Q: What is the target, and where does the binder sit?

A: It is an ATP-binding protein from Amycolatopsis, possibly just one domain. The binder, a 68-residue miniprotein, lies against a helical surface with both nonpolar and charged side chains. All structures and binding outcomes here are computed, and none has been checked by experiment.

Q: The target sequence is: MTSAHDETPLLRVLVGPPGSGKTTLCQAQLTAGRWGVRVSLDDARARFGVDAHDQSATTRALAWAFHHVDQLLARGFEVTIDATSTTARERSNWLAIAAAHQTPVVAVIVRTPPAVAHERNAARERPVPADVVDGMAARVAALTVADLLGEGFAHVTEHTTAAPEEASS

The starting binder is: MSEDENLTKEEFKELLRELSGGEFSPFSDALWSLYQQLRDEGMTVEQAIEQIRIVLEVMRELVEEERR

In silico complex, binder last:
């Protein structure tokens, strides 16, 4: 019975390396009318980023995302952050913004076989270097639900991305 | 002079108030977290603070655009 949490907005943070399928998952949920408004750091970078090696462009993208997430939460929208968020510091940014609105934050760990993540990343318009993907993937592989609950996430789920090439064995 | 002693959270928030005039104080914890992230990535204190200044500039511009 319960009651309770009828339409309480929340902030959702996806966690996974490039190529893990976070954007596909998020868009599928939005098409189904779930997960609120997507805020994507890749889209934010495209807004500022003629020079991808310029840290100023990445920082401007973060400023844009911080501002828009803040505005959406203030207006009562549920928000889903589509970014890798593989380090605790990156996740702490979002936890802090949500705390200013007394908004609970949930995490979705997107688990993908490393070979699939690398293959998908290599096919992107702007691939992340493979060693960077390795580092992010290793951090996510070591990350547990208990770790994220200890960081202050109110709820944590795991999503496993299907591996389409396995169907050919 | 390459040693750059990390700011405490209290020191960072005081500097943030100077940089922003108190504007954006609800973001102070998020900006502290970003500062620490930039330091973990190898930036000096001065470099990390310059990035924080850029964040504040962009946020001011966005607030101004939305009032049009």
């Amino acid at each position: 019975m319960t009651s309770a949490h009828d339409e309480t907005p929340l902030l959702r943070v996806l966690v996974g390396p490039p190529g893990s399928g976070k954007t596909t998952l998020c868009q599928a949920q939005l098409t189904a009318g779930r997960w609120g408004v997507r805020v994507s750091l890749d889209d934010a970078r495209a807004r500022f980023g003629v020079d991808a090696h310029d840290q100023s462009a990445t920082t401007r993208a973060l400023a844009w995302a911080f501002h828009h997430v803040d505005q959406l939460l203030a207006r009562g929208f549920e928000v889903t952050i589509d970014a890798t968020s593989t380090t605790a510091r990156e996740r702490s940014n979002w936890l802090a913004i949500a705390a200013a609105h007394q908004t609970p934050v949930v995490a979705v760990i997107v688990r993908t076989p490393p070979a699939v993540a690398h293959e998908r990343n290599a096919a992107r318009e702007r691939p992340v270097p493979a060693d960077v993907v390795d580092g992010m993937a290793a951090r996510v592989a070591a990350l547990t639900v208990a770790d994220l609950l200890g960081e202050g996430f109110a709820h944590v789920t795991e999503h496993t991305t299907a591996a389409p090439e396995e169907a050919s064995s | 002079m390459s040693e750059d002693e990390n700011l405490t959270k209290e020191e960072f928030k005081e500097l943030l108030r100077e940089l922003s005039g108190g504007e954006f104080s609800p973001f102070s914890d998020a900006l502290w977290s970003l500062y620490q992230q930039l330091r973990d990535e190898g930036m000096t204190v001065e470099q990390a603070i310059e990035q924080i200044r850029i964040v504040l500039e962009v946020m001011r511009e966005l607030v101004e655009e939305e009032r049009r």

How do they meet?

A: The binder's second helix faces target F66, D70, R89, N93 and I97. Its third runs along target T59, R60, A63, W64 and H67. Each variant is built on, and compared with, the best design so far.

Q: What does P26S do in the binder's second helix?

A: It is predicted to bind better and is kept. Proline only grazes target A100, while serine grazes D70 too. Such light contacts explain little, so the gain may come from removing a proline, which constrains the backbone.

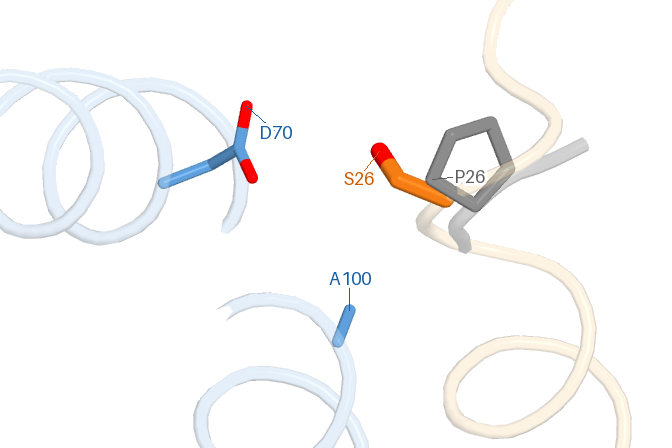
P26S near target D70 and A100, with the old side chain gray, the new one orange and target residues blue. In every panel, a dashed line is a polar contact in that particular model; the text goes by what most predictions agree on, which may be fewer bonds.

Q: And L62F, in the third helix?

A: It scores far below the best design so far. Leucine rests against target W64 and H67, and phenylalanine also reaches F48. Despite that extra contact, the rigid ring may fit poorly among these aromatic side chains.

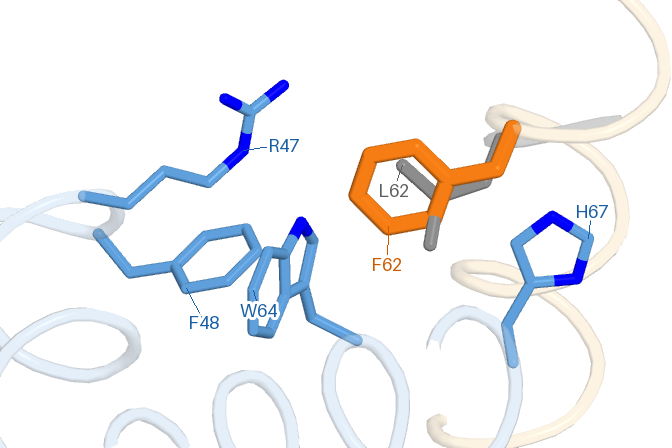
L62F with target R47, F48, W64 and H67.

Q: What about Q36M?

A: Predicted affinity is about the same, so glutamine stays. Methionine still lies against target R89 but cannot make glutamine's hydrogen bond to it, while binder Q37 gains contact with target E90. That bond seems dispensable.

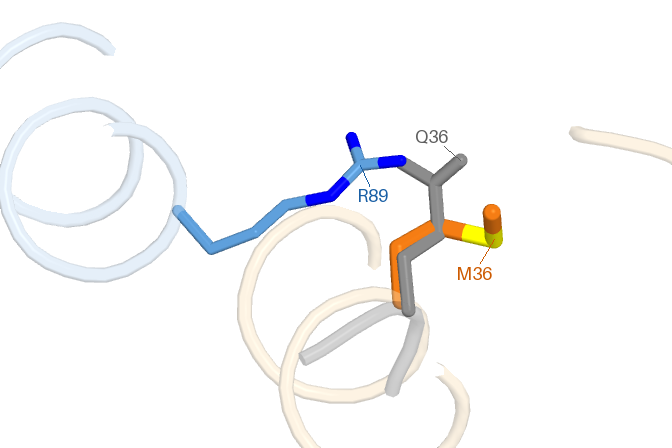
Q36M beside target R89.

Q: How does S26R/V55A fare?

A: The predicted effect is positive, and both substitutions carry forward. Arginine turns a glancing contact with target D70 into a salt bridge. In the third helix, valine sits against target A63, whereas alanine only brushes T59 and A63. Binder A30 also gains contact with target F66 and N93, and binder L38 with Q55. Neither substitution can be credited separately.

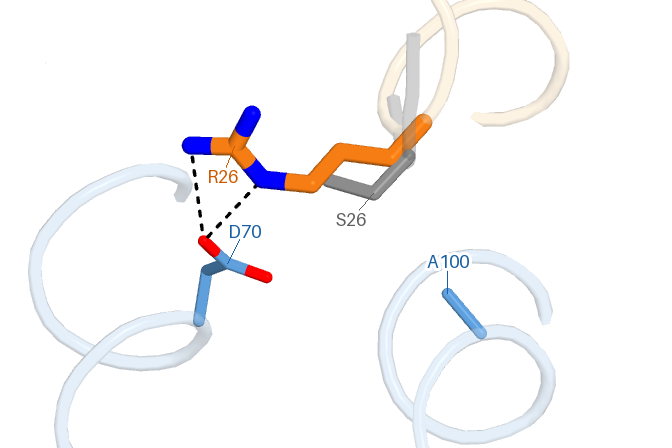
S26R with target D70 and A100.

Q: What happens with Q51V/V63A, both in the third helix?

A: It is predicted to bind far worse, with no reliable bound arrangement. Binder Q51 normally contacts target Q55 and hydrogen-bonds to T59, while binder V63 only skims H67. Losing the glutamine's bond is a plausible cause, but the pair cannot be disentangled.

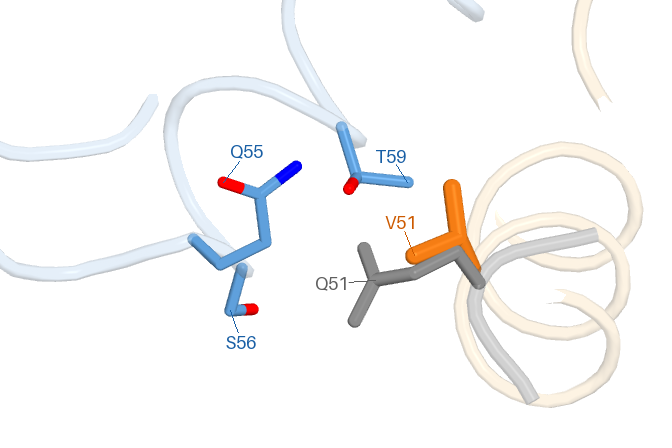
Q51V with target Q55, S56 and T59.

Q: And A55F?

A: Predicted affinity is lower. Where alanine hardly touches the target, the ring meets its T59, L62, A63 and F66. However, binder L31 and M59 lose target F66, and binder A30 loses I97, suggesting that the bulk displaces neighbouring contacts.

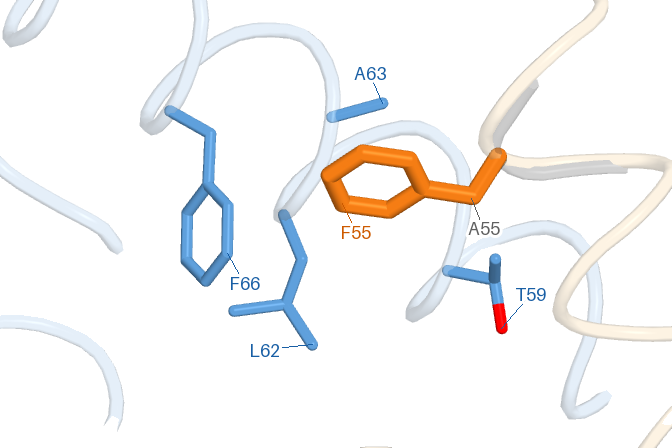
A55F among target T59, L62, A63 and F66.

Q: What does A30G do in the second helix?

A: It is predicted to be very harmful. Alanine nestles against target F66, N93 and I97, while glycine makes only faint contact with F66, N93 and A96. Removing the methyl group probably leaves a gap, and glycine also tends to destabilize helices.

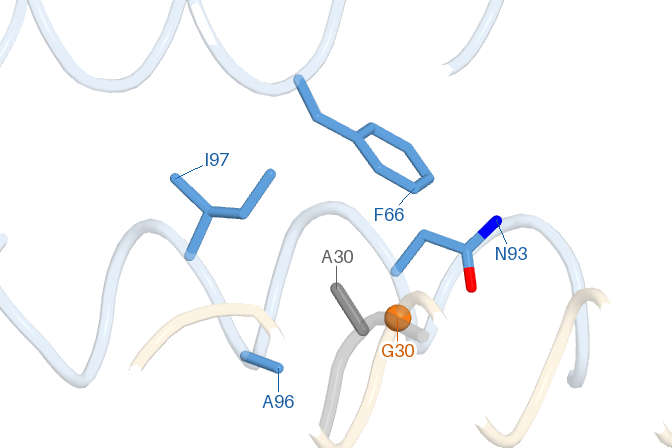
A30G with target F66, N93, A96 and I97.

Q: What about E66D, near the binder's C-terminus?

A: It scores about level and is not adopted. Glutamate hydrogen-bonds to target H67 and Q71, and the shorter aspartate keeps only the H67 bond. The Q71 bond apparently adds little.

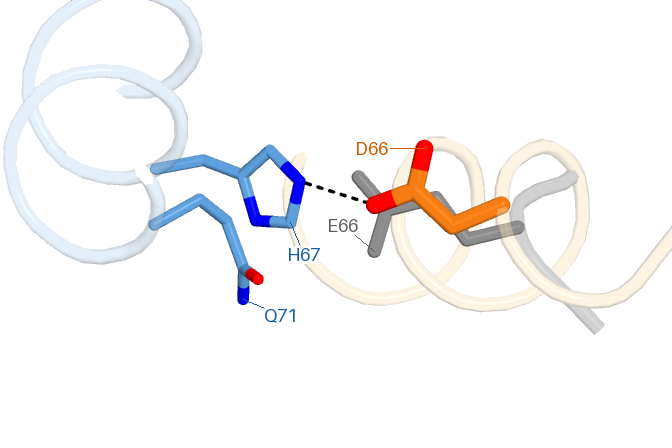
E66D with target H67 and Q71.

Q: How does M59E fare in the third helix?

A: Predicted affinity is much lower. Methionine covers target A63 and F66, whereas glutamate turns to W64 and H67, hydrogen-bonding to the histidine. Binder Q36 and D40 also lose contacts with target R89. A charge probably suits this nonpolar patch poorly, even with a new bond.

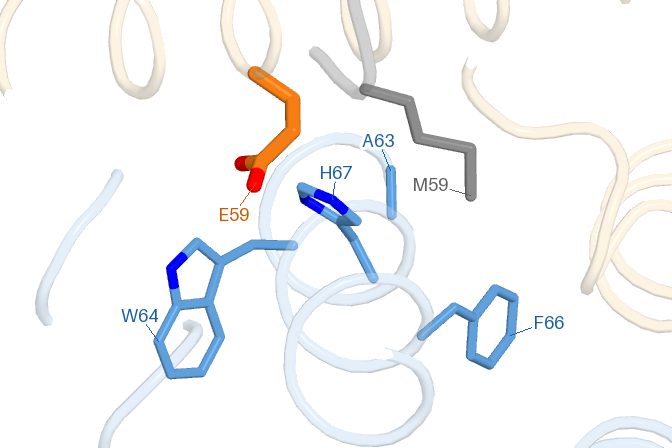
M59E with target A63, W64, F66 and H67.

Q: And Q37N, in the second helix?

A: The predicted effect is neutral, so glutamine remains. Both amides lie against target R89, and small contact losses nearby seem to cost little.

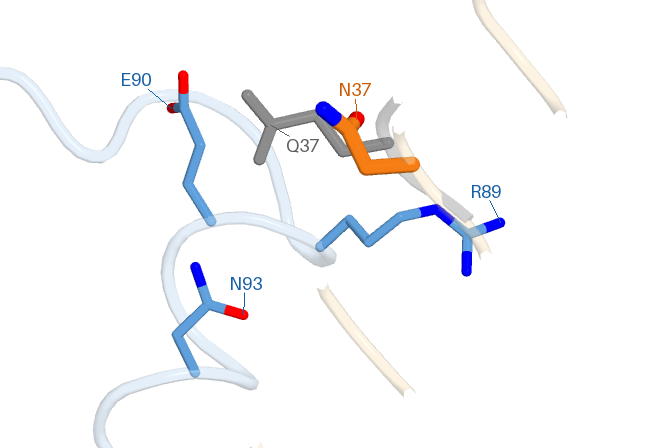
Q37N with target R89, E90 and N93.

Q: What happens with R26M?

A: It is predicted to be harmless but brings no gain, so arginine stays. Methionine gives up the salt bridge and only grazes target D70 and A100. The bridge therefore looks optional, which cautions against crediting it for the S26R/V55A result.

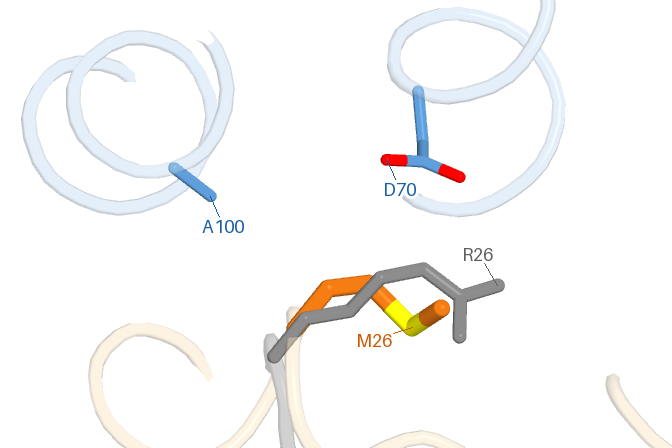
R26M with target D70 and A100.

Q: What about Q36E?

A: It scores much like the best design so far and is set aside. Glutamate replaces the hydrogen bond to target R89 with a salt bridge. With glutamine, methionine and glutamate all comparable, this position seems tolerant.

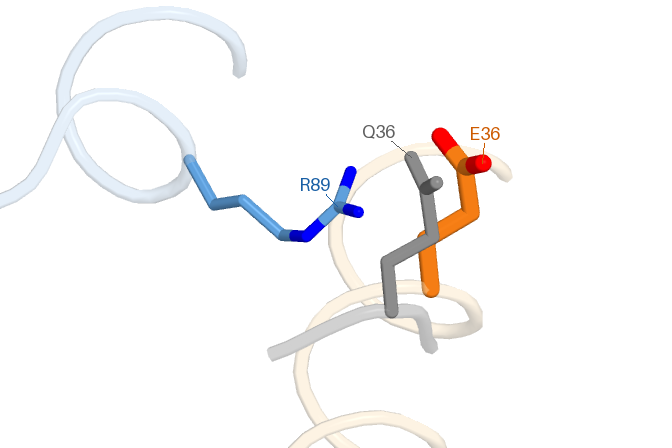
Q36E beside target R89.

Q: What does F27L do in the second helix?

A: It scores above the best design so far and is retained. Phenylalanine contacts target F66 and D70; leucine holds both and adds I97. Binder R26 also reaches target H101, although a few other contacts lapse. The smaller, branched side chain may settle better between F66 and I97.

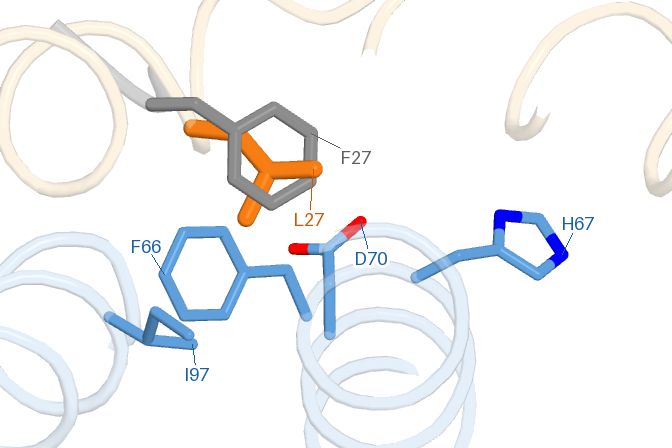
F27L with target F66, H67, D70 and I97.

Q: And A55K?

A: The predicted effect is negative. Lysine presses against target T59, L62 and A63, going well beyond alanine's light touch, but binder Q51, I54 and L62 lose contact with target T59, R60 and H68, respectively. As with phenylalanine, a large side chain here seems to unsettle its neighbours.

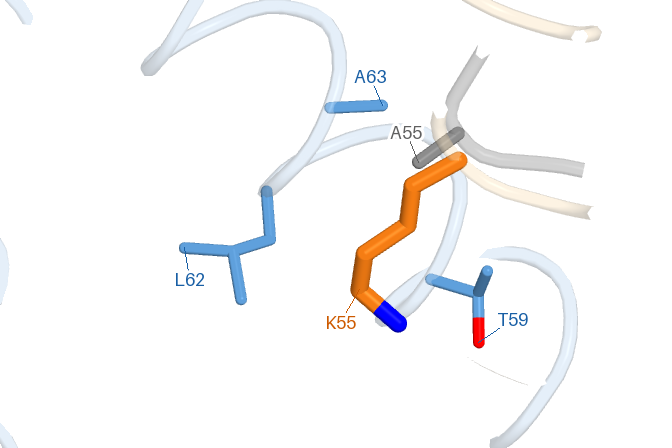
A55K with target T59, L62 and A63.

Q: How does L34M/L62I fare?

A: Predicted affinity hardly moves, and neither substitution is kept. In the second helix, methionine firms up leucine's faint contacts with target L62 and F66. At binder position 62, isoleucine preserves contact with target W64, H67 and H68. The two could each be neutral or could offset one another.

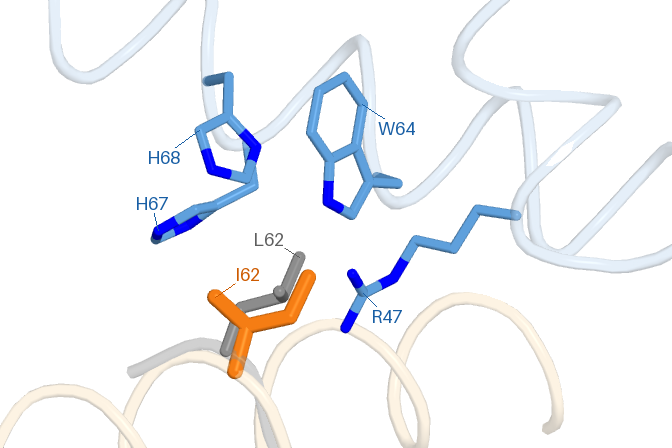
L62I with target R47, W64, H67 and H68.

Q: What about I54L, in the third helix?

A: It is predicted to bind about equally well, so isoleucine stays. Both side chains lie along target T59 and R60, and leucine adds S56. Either shape apparently covers this surface adequately.

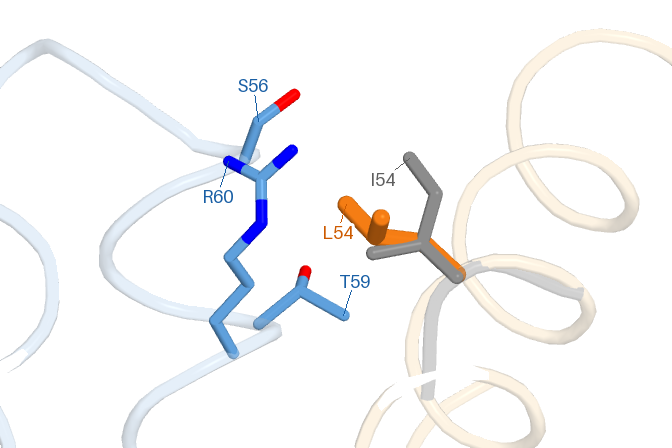
I54L with target S56, T59 and R60.

Q: And A30L?

A: It is predicted to bind worse. Leucine adds target N93 to alanine's contacts with F66 and I97, but binder L27 loses F66, and binder R26 lies less closely against target D70 and H101. Taken with glycine, this suggests a space suited to a methyl group.

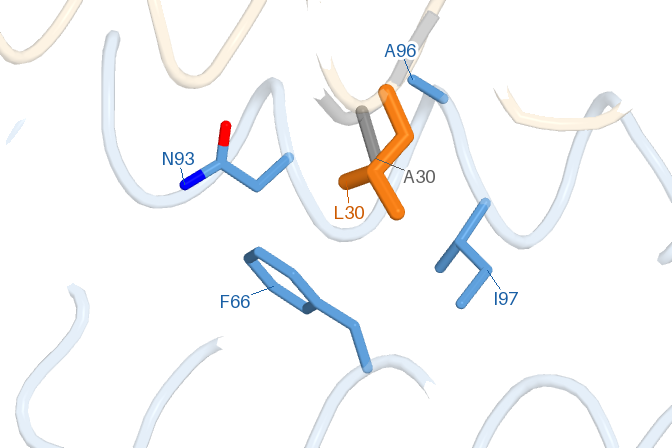
A30L with target F66, N93, A96 and I97.

Q: What does L62V do?

A: Its predicted effect is negligible, and leucine remains. Of leucine's contacts with target W64, H67 and H68, valine keeps only H67. This position seems to accept a smaller aliphatic side chain far more readily than phenylalanine's ring.

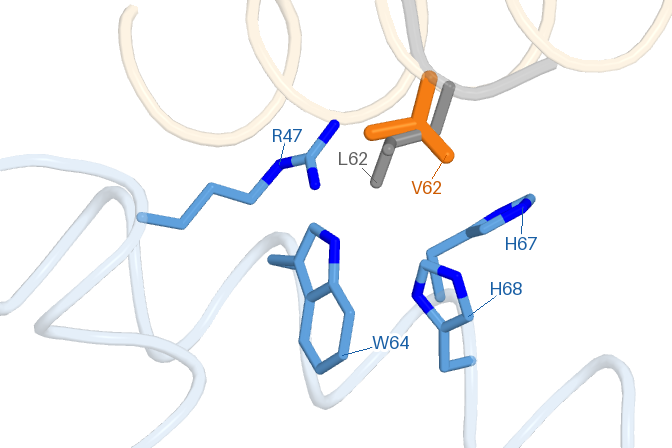
L62V with target R47, W64, H67 and H68.

Q: Which design is best overall?

A: The one carrying P26R/F27L/V55A relative to the start. It is predicted to bind far better than the starting binder, and its interface is modelled with confidence.

Its sequence is: MSEDENLTKEEFKELLRELSGGEFSRLSDALWSLYQQLRDEGMTVEQAIEQIRIALEVMRELVEEERR

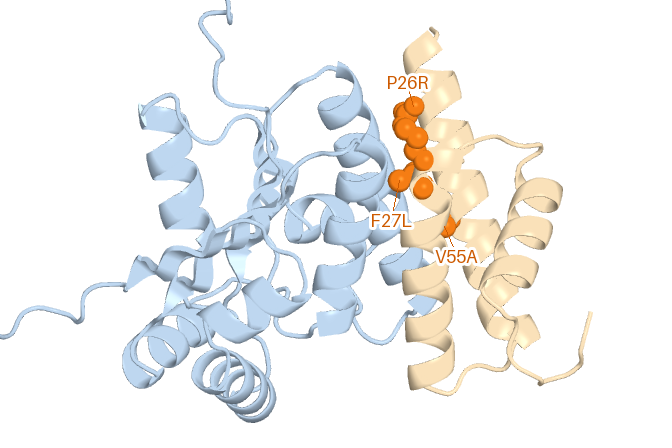
The final complex, with the target pale blue, the binder pale orange and side chains that differ from the start as orange spheres.

Q: What does this target want from a binder?

A: The predictions favor a close nonpolar fit around target A63, F66 and I97. That means leucine over phenylalanine at binder position 27, alanine at 30 and methionine at 59, with L31 also contacting target F66. They favor a small residue at binder 55 and an aliphatic one at 62, facing target W64 and H67. Binder Q51, which hydrogen-bonds to target S56 and T59, is worth preserving, though its role is not isolated.

Binder positions 36, 37, 54 and 66 tolerate the substitutions tried, and position 26 accepts arginine or methionine, so individual polar bonds at the edge seem to matter little. The predictions argue against proline at 26, glycine or leucine at 30, phenylalanine or lysine at 55, glutamate at 59, phenylalanine at 62, and Q51V/V63A together. Added bulk is best avoided wherever it costs neighbouring residues their fit.